# A minibinder against a PIG-L family deacetylase

Target sequence: MNILAIGAHWDDIELGCSLTLKKLKEKGHEIFTVVVCSSQYGKNEDEGMKEDDALECGLKSFDIIGANYIPTEKEPNSKLVYNKKIMQDMEIIASNKKIDCVFTHWFGDVNTDHKTTWEISRTAFRNVKNFFMYQSNSYSDNVNSFKPNYYFSFSNEEYKIKEKLLSQYINEWNRRKDRWSREIFERERYWGHISGNDYAEGFQTGKLVDFFV

Starting binder, 92 residues: MSKFFKIVKERRYGKNVLVKVKFSSEDVDEVMEAAKKLNKKRRKKGLLPVQVSKGVEGGVVLLFLFPDEKVKKEILKEMRRVLRRFRRRRRR

Folding the sequences together gives this model.
């Protein structure tokens, strides 16, 4: 299969589905990645982390996964709005790479850039056979909860790579590793229990057609 | 001999080619605009874009991410043409 993971921001893919993508790569599938927003807020390029630093960190992370990053025109962080340009760019990627399977953000995410990325994905990938939604950060809203119904499971040994992938984003890692340890790694340990393994990454599914790993 | 720009670093990530390119301060905005116009044309042809961002090194270094080596060569050649024309306009 040709598999595309799309994230709103640098690190979202790694938080949500990185080990799943690595497992799929190891089984002989082609993995592509896209990040919609720059690390910078608004049109003022002096706000937020410099895109150069975020890009290089992300490319190192994707190289560890074995994923092929696809260059895009970036949108400002925190200001993503559904538009025809982004939707067409995603359609071009899906056609150009003959995408069979998509991993995107969960529709109920509290981050508006995440929800908008899902909205773009829903339209652009309407003809893609297999559609998965991940939650990157555990910032659930007070009304909805992410309820996975599909899991990719991992041993303790396999899961060690998760920390390596997230640590490529050196500034985010230094600020957030303790919070991620409690919020991301603990939920993935719980999902491991549900799936009969040490850890898992969990997804809500859309359409699945003849999906075999 | 005067060059329009200087490649200061190049690295590969799969097929992607990451290139740091130093421009004069007067040329940087013209290069950014030319890249946007080129991506508009590439989108109409169903082609993948070039990703360009400003670097941290004094704002005169641009970071290009090309989808492959062929696109790198084509785009850098186009940037030379753009800058040749732009510099002629400034002198006059």
């Amino acid at each position: 299969m040709n598999i595309l993971a799309i994230g709103a921001h640098w690190d979202d893919i790694e938080l949500g589905c990185s080990l799943t993508l690595k497992k799929l790569k190891e089984k002989g599938h082609e993995i592509f990645t896209v990040v919609v927003c720059s690390s910078q807020y608004g049109k003022n390029e002096d706000e937020g982390m410099k895109e150069d630093d975020a890009l290089e960190c992300g490319l190192k992370s994707f190289d560890i996964i074995g994923a092929n990053y696809i260059p895009t025109e970036k949108e400002p962080n925190s200001k993503l709005v559904y538009n025809k340009k982004i939707m067409q760019d995603m359609e071009i990627i899906a056609s150009n790479k003959k995408i069979d399977c998509v991993f995107t953000h969960w529709f109920g995410d509290v981050n508006t850039d995440h929800k908008t990325t899902w909205e773009i994905s829903r339209t652009a990938f309407r003809n893609v056979k297999n559609f998965f939604m991940y939650q990157s950060n555990s910032y659930s809203d007070n009304v909805n909860s992410f309820k996975p119904n599909y899991y990719f499971s991992f041993s303790n040994e396999e899961y060690k790579i998760k920390e390596k992938l997230l640590s490529q984003y050196i500034n985010e890692w230094n600020r957030r590793k303790d919070r991620w340890s409690r919020e991301i790694f603990e939920r993935e340990r719980y999902w491991g229990h549900i799936s009969g393994n040490d850890y898992a990454e969990g997804f809500q599914t859309g359409k699945l057609v003849d999906f075999f790993v | 001999m005067s060059k329009f720009f200087k490649i200061v670093k190049e690295r590969r990530y799969g097929k992607n080619v990451l290139v740091k390119v130093k421009f004069s301060s007067e040329d940087v905005d013209e290069v950014m605009e030319a890249a946007k116009k080129l991506n508009k044309k590439r989108r109409k042809k169903g082609l993948l874009p070039v990703q360009v961002s400003k670097g941290v090194e004094g704002g005169v270094v641009l970071l290009f991410l090309f989808p492959d080596e062929k696109v790198k060569k084509e785009i850098l050649k186009e940037m030379r043409r753009v800058l040749r024309r732009f510099r002629r306009r400034r002198r006059r």

The site on the deacetylase spans two helices and nearby loops. One helix carries acidic Glu51, Asp52 and Glu56 alongside hydrophobic Leu55 and Leu59, and the other presents Lys85, Asp89, Ile92 and Ile93. A loop contributes the stretch from Asn68 to Lys74, including Tyr69, Pro71 and Glu73. The binder met this surface with four strands, a helix and connecting loops.

All structures and effects on binding here were computed, not measured, and each outcome reflects how a structure prediction model judged the interface.

## The strands and neighboring loops

Trial 1 made Y13W and L65F in the starting binder, where Tyr13 rested against target Leu59 and Leu65 against target Leu55, Tyr69 and Pro71. Predicted affinity was about the same, and neither mutation was kept. Trp13 still met Leu59, and Phe65 added it to its partners. The hydrophobic patch apparently had room for larger rings, though small contacts lost elsewhere may have offset any benefit.

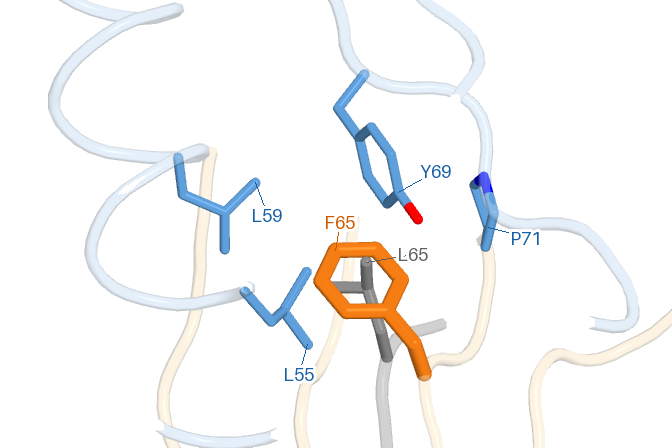
L65F near target Leu55, Leu59, Tyr69 and Pro71, with the old side chain gray, the new one orange and target residues blue. Each close-up shows one of several predicted models, with close polar atoms joined by dashes; the text goes by what most predictions agree on, which may be fewer bonds.

Trial 2 combined Y13W with L47I and P49N. Besides Tyr13 on target Leu59, this altered a binder loop where Leu47 grazed target Ile92 and Pro49 lay against target Thr72. Predicted affinity fell sharply, and the model could not place the binder reliably. Since Trp13 had been tolerated in trial 1, suspicion fell on the loop, perhaps on the loss of proline's rigidity.

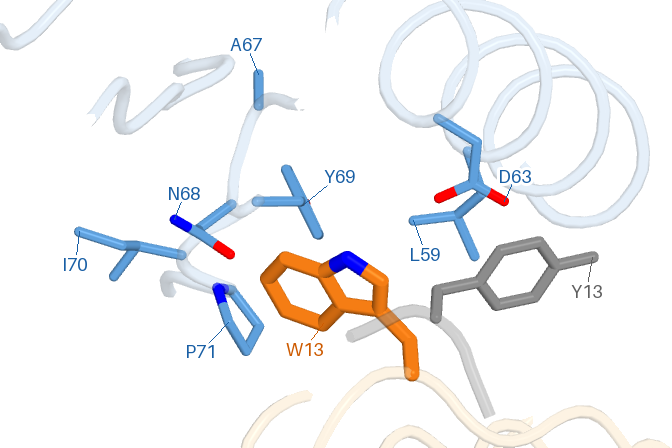
Y13W with target Leu59, Asp63 and the stretch from Ala67 to Pro71.

In trial 3, Y13M replaced the ring on target Leu59, and G46S replaced a loop glycine lightly touching target Ile92 and Asn96. This variant was far less likely to bind, by the model, and its placement was uncertain. Glycine permits backbone turns that serine disfavors, but there were no reliable contacts to say which mutation mattered.

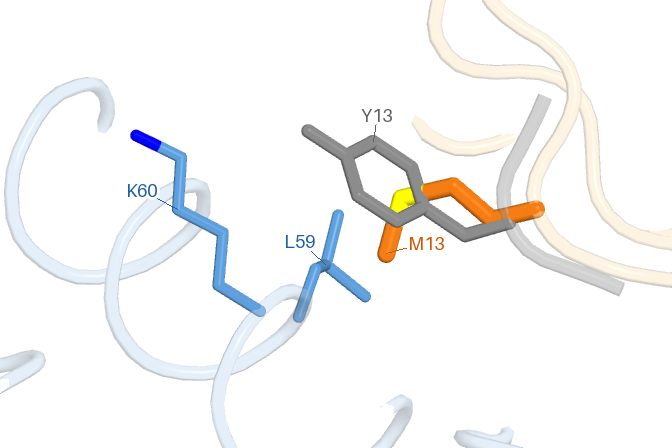
Y13M laid onto the earlier design's pose, beside target Leu59 and Lys60.

Trial 4 introduced N16R, L48S and L65V. Binder Asn16 had hydrogen-bonded to the target's Tyr69 backbone and touched Pro71, Leu48 had met target Ile70, and Leu65 had covered target Leu55, Tyr69 and Pro71. A large fall in predicted affinity followed. Arg16 kept the hydrogen bond but left Pro71, Ser48 hardly reached Ile70, and Val65 lost Tyr69. Thinner hydrophobic packing in three places was a plausible cause.

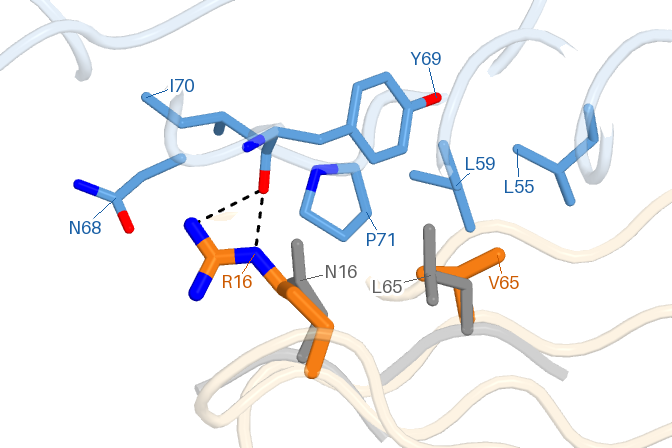
L65V and N16R with target Leu55, Leu59 and Asn68 through Pro71.

Trial 5 tried N16W and L63W, replacing the asparagine at target Tyr69 and Pro71 and a leucine against target Asp52 and Leu55. Predicted affinity fell. Trp16 lay on both loop residues without the hydrogen bond, and Trp63 extended to target Glu51. Salt bridges from binder Lys20 to target Glu56 and binder Arg43 to target Glu73 disappeared, suggesting that the bulk disturbed charge pairing, although binder Arg11 picked up Glu56.

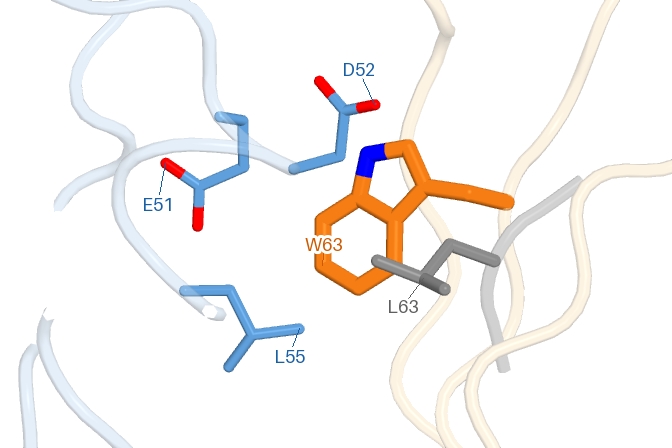
L63W beside target Glu51, Asp52 and Leu55.

## The binder helix and its surroundings

Trial 6 paired N16I, again at target Tyr69 and Pro71, with R43Q. Binder Arg43 had formed salt bridges with target Glu73 and Asp89 while lying against Lys85. By the model, the result was less likely to bind. Ile16 packed without a hydrogen bond, and Gln43 hydrogen-bonded to Asp89 and touched target Ile92. A neutral amide probably could not replace a positive charge shared between two carboxylates.

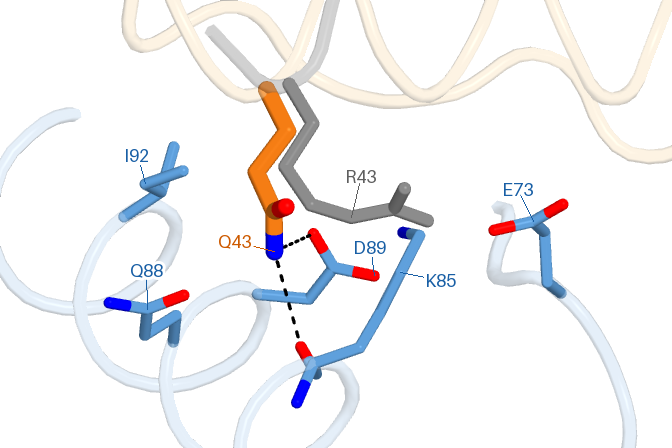
R43Q among target Glu73, Lys85, Gln88, Asp89 and Ile92.

Trial 7 carried K20E, R43Y and L65F. Binder Lys20 had paired with target Glu56, Arg43 with target Glu73 and Asp89, and Leu65 had sat on the patch around target Tyr69. Predicted affinity dropped steeply, with no dependable binding arrangement. Phe65 had been tolerated before, so the likelier cause was removing two positive charges, and adding a negative one, opposite an acidic surface.

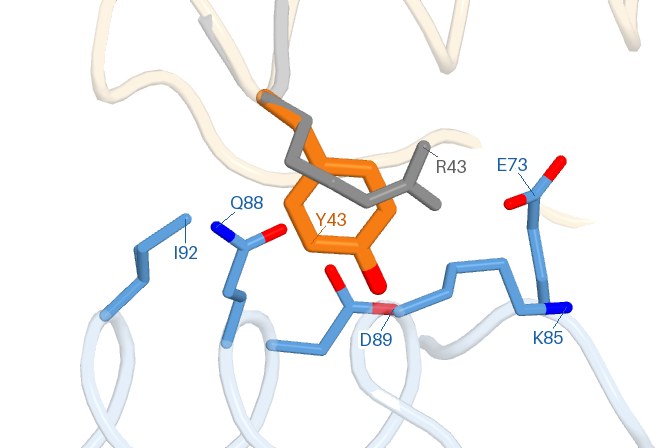
R43Y laid onto the earlier design's pose, near target Glu73, Lys85, Gln88, Asp89 and Ile92.

Trial 8 made L48F and K54A, where binder Leu48 contacted target Ile70 and Lys54 only brushed target Glu45 and Asp52. The model rated binding less likely. Phe48 reached target Ile70, Ile92, Ile93, Asn96 and Lys97, while Ala54 just grazed target Gln40. The broader packing did not explain the fall; losing a lysine near two acids may have contributed.

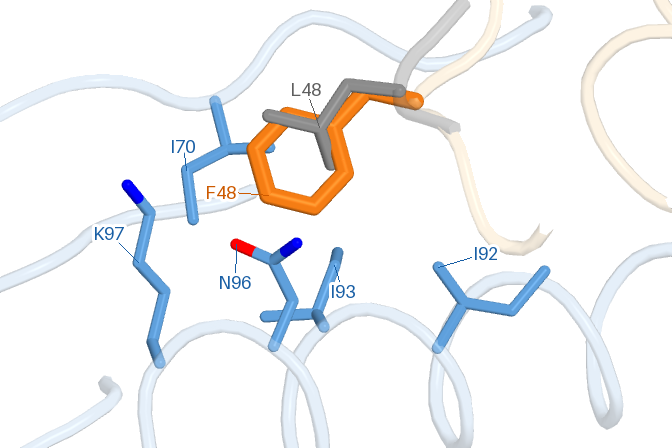
L48F with target Ile70, Ile92, Ile93, Asn96 and Lys97.

Trial 9 brought together N39H, R43E and G55K. Binder Asn39 had touched target Glu73, Arg43 had bridged Glu73 and Asp89, and Gly55 had skimmed target Asp52. Predicted affinity went down. The binder shifted, His39 and Lys55 found no steady partners, and binder Gln51 lost its hydrogen bond to target Tyr69. Glu43 sat near Asp89, probably turning attraction into repulsion.

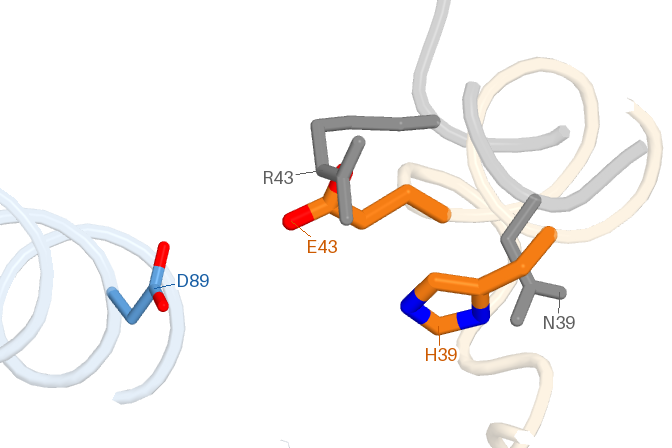
R43E and N39H with target Asp89, the old binder laid onto the new pose.

## The edges of the sheet

Trial 10 tested Y13Q, L47E and V56S, at binder positions that lay on target Leu59, grazed target Ile92 and contacted target Lys50, respectively. Predicted affinity rose, and this became the best design so far, with all three mutations carried forward. Gln13 met target Asn68 and hydrogen-bonded to the Tyr69 backbone, a bond that binder Asn16 gave up while gaining one to target Lys97. Binder Lys9 now covered Leu59, and Arg11 paired with target Asp63. Glu47 and Ser56 made only faint contacts. Glutamine's amide plausibly suited the exposed loop backbone, but its contribution was not isolated.

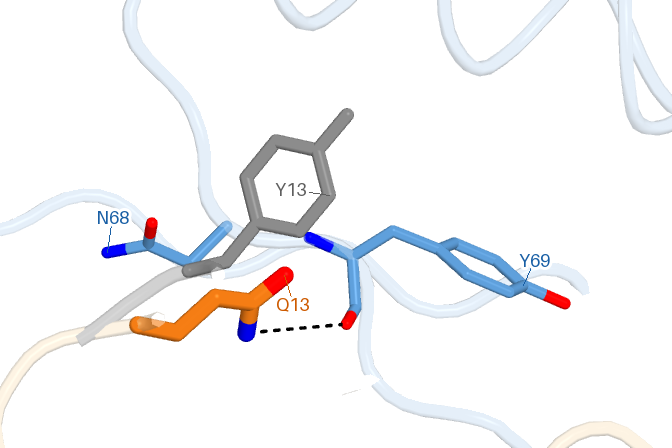
Y13Q with target Asn68 and Tyr69, the old binder laid onto the new pose.

Trial 11 added N39D and S53H to that design, in which binder Asn39 hydrogen-bonded to target Glu73 and Ser53 touched target Glu51. The variant was much less likely to bind, by the model. His53 still met Glu51, but Asp39 lost steady contact and the binder moved. Aspartate lacks asparagine's hydrogen-bond donor and may have been repelled by Glu73.

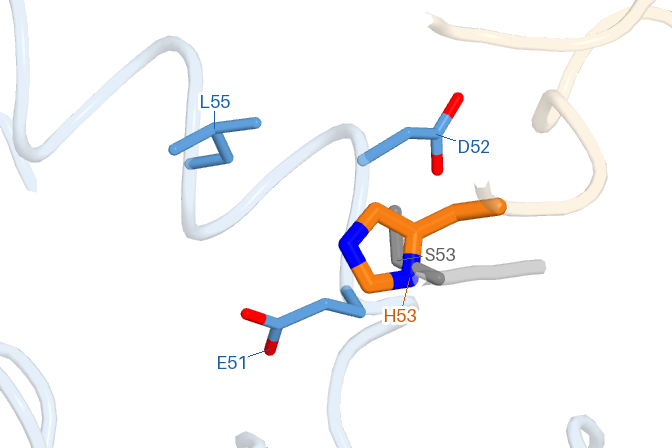
S53H near target Glu51, Asp52 and Leu55.

Trial 12 comprised E26K, K36R and P49M. Binder Glu26 had no steady partner, Lys36 just reached target Glu73, and Pro49 lightly touched target Pro71 through Glu73 and Asp89. Predicted affinity declined. Lys26 stayed unengaged, Met49 settled against target Ile70, Pro71 and Ile93, and Arg36 formed a salt bridge with Glu73 as binder Arg43 lost its own. The new bridge may merely have replaced the old, while the loop gave up a stiffening proline.

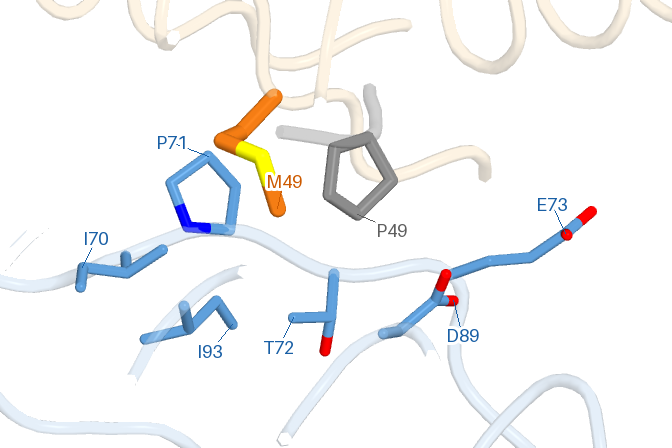
P49M with target Ile70 through Glu73, Asp89 and Ile93.

Trial 13 combined L48F with L63D. In the best design so far, binder Leu48 lay against target Ile93 and Asn96, and Leu63 against target Leu55, Tyr69 and Pro71. Predicted affinity fell a long way. Phe48 spread over the same residues as in trial 8, while Asp63 of the binder lost the hydrophobic contacts and approached target Asp53. Exchanging nonpolar packing for like-charge repulsion was probably costly.

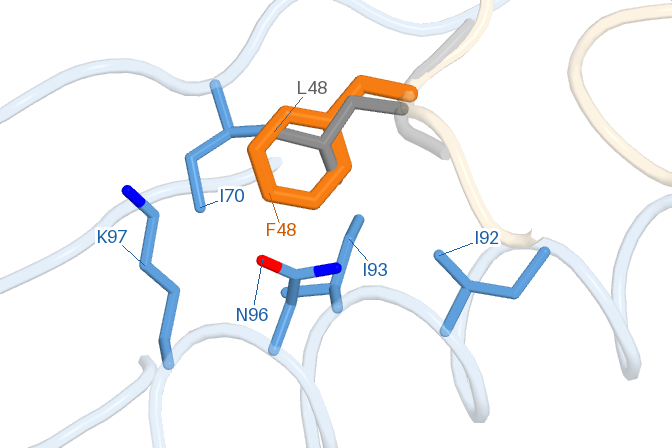
L48F against target Ile70, Ile92, Ile93, Asn96 and Lys97.

Trial 14 made L18V, R43A and G55I. Binder Leu18 had rested on target Pro71, Arg43 still bridged target Glu73 and Asp89, and Gly55 lay just within reach of target Asp52. The model judged binding far less likely. The binder shifted, with Val18 off Pro71, Ala43 scarcely touching the target and Ile55 against Asp52. Losing both of Arg43's bridges was a likely cause, though both replacements of Gly55 had now accompanied a shift.

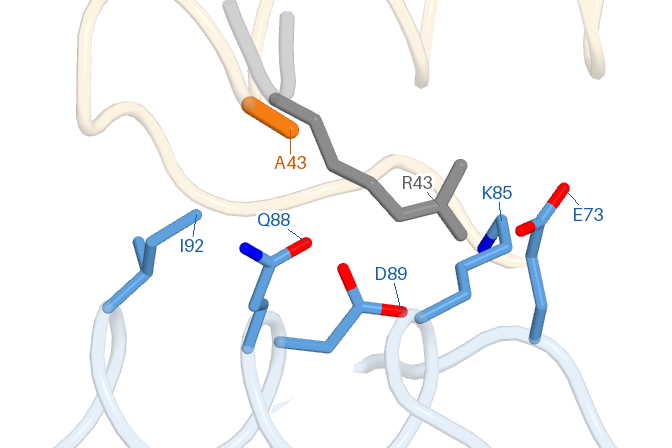
R43A with target Glu73, Lys85, Gln88, Asp89 and Ile92.

## The sheet face and the flank of the helix

In trial 15, R11I replaced a binder arginine paired with target Asp63, and K36R replaced the lysine grazing target Glu73. Predicted affinity increased, and both mutations passed into the new best design so far. Ile11 took over target Leu59 from binder Lys9, while Arg36 remained marginal to Glu73. Binder Gln51 and Ser56 gained hydrogen bonds to target Glu51 and Asp53, respectively. A nonpolar partner for Leu59 may have been worth more than an exposed salt bridge, though neither mutation was tested alone.

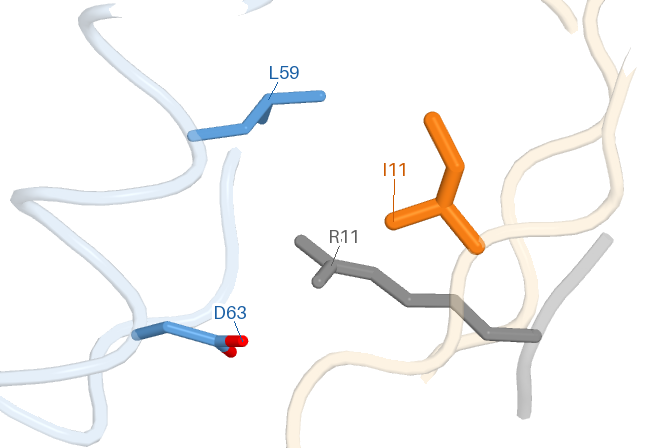
R11I beside target Leu59 and Asp63.

Trial 16 tried K44A and P49M, where binder Lys44 had no steady contact and Pro49 now lay against target Asp89. The pair was less likely to bind, by the model. Ala44 brushed target Ile92, Met49 only grazed target Pro71 and Ile93, and binder Ile11 left target Leu59. Methionine had now accompanied a fall with both close and loose packing, consistent with proline mattering for loop shape.

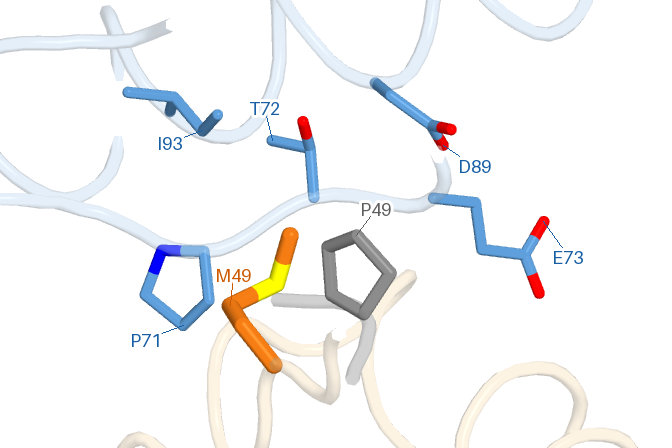
P49M near target Pro71 through Glu73, Asp89 and Ile93.

Trial 17 introduced K40E, V52P and L63V. Binder Lys40 and Val52 had no regular target partners, whereas Leu63 contacted target Leu55, Tyr69 and Pro71. Predicted affinity rose, and all three were kept. Glu40 and Pro52 stayed out of contact, and Val63 retained only Pro71. Hydrogen bonds formed from binder Asn39 to target Glu73 and from binder Gln51 to the target's Thr72 backbone, while binder Ile11 lost target Leu59 and Gln13 lost its backbone bond. The binder may have seated better along the loop, but the contacts did not clearly explain the gain.

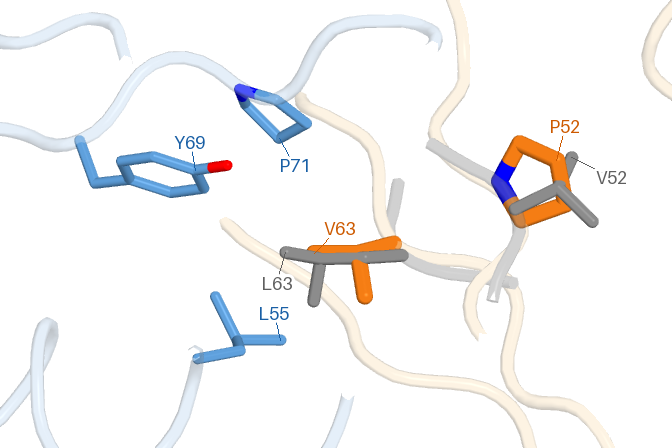
L63V and V52P with target Leu55, Tyr69 and Pro71.

## The whole interface

The best design overall came from trial 17 and carried R11I, Y13Q, K36R, K40E, L47E, V52P, V56S and L63V. Its predicted affinity was far above that of the start, and the model was confident in its interface.

Final sequence: MSKFFKIVKEIRQGKNVLVKVKFSSEDVDEVMEAARKLNEKRRKKGELPVQPSKGSEGGVVLVFLFPDEKVKKEILKEMRRVLRRFRRRRRR

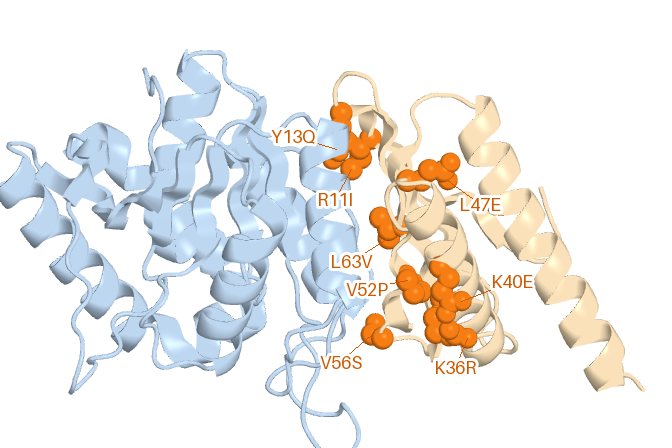
The final complex, with the target pale blue, the binder pale orange and side chains that differ from the start as orange spheres.

The predictions favored positive charges facing the target's acids: binder Arg43 between Glu73 and Asp89, Lys20 at Asp52 and Glu56, and Lys9 at Glu56. Arg43 had the strongest support, since every variant replacing it fell, though each carried other mutations too.

They also favored moderately sized hydrophobic side chains, with binder Leu18, Val63 and Leu65 around target Pro71, and Leu48 against target Ile93. Neutral amides suited the target loop: binder Gln13 lay against Asn68, Asn39 hydrogen-bonded to Glu73, and Gln51, which was never mutated, bonded to Tyr69 and the Thr72 backbone.

The changes to avoid, by these predictions, were acidic residues at binder positions 20, 39, 43 and 63, large aromatics at 48 and 63, and replacement of Pro49 or Gly55. Broader contact alone did not reliably raise predicted affinity; matching charges and compact nonpolar packing were the better guides.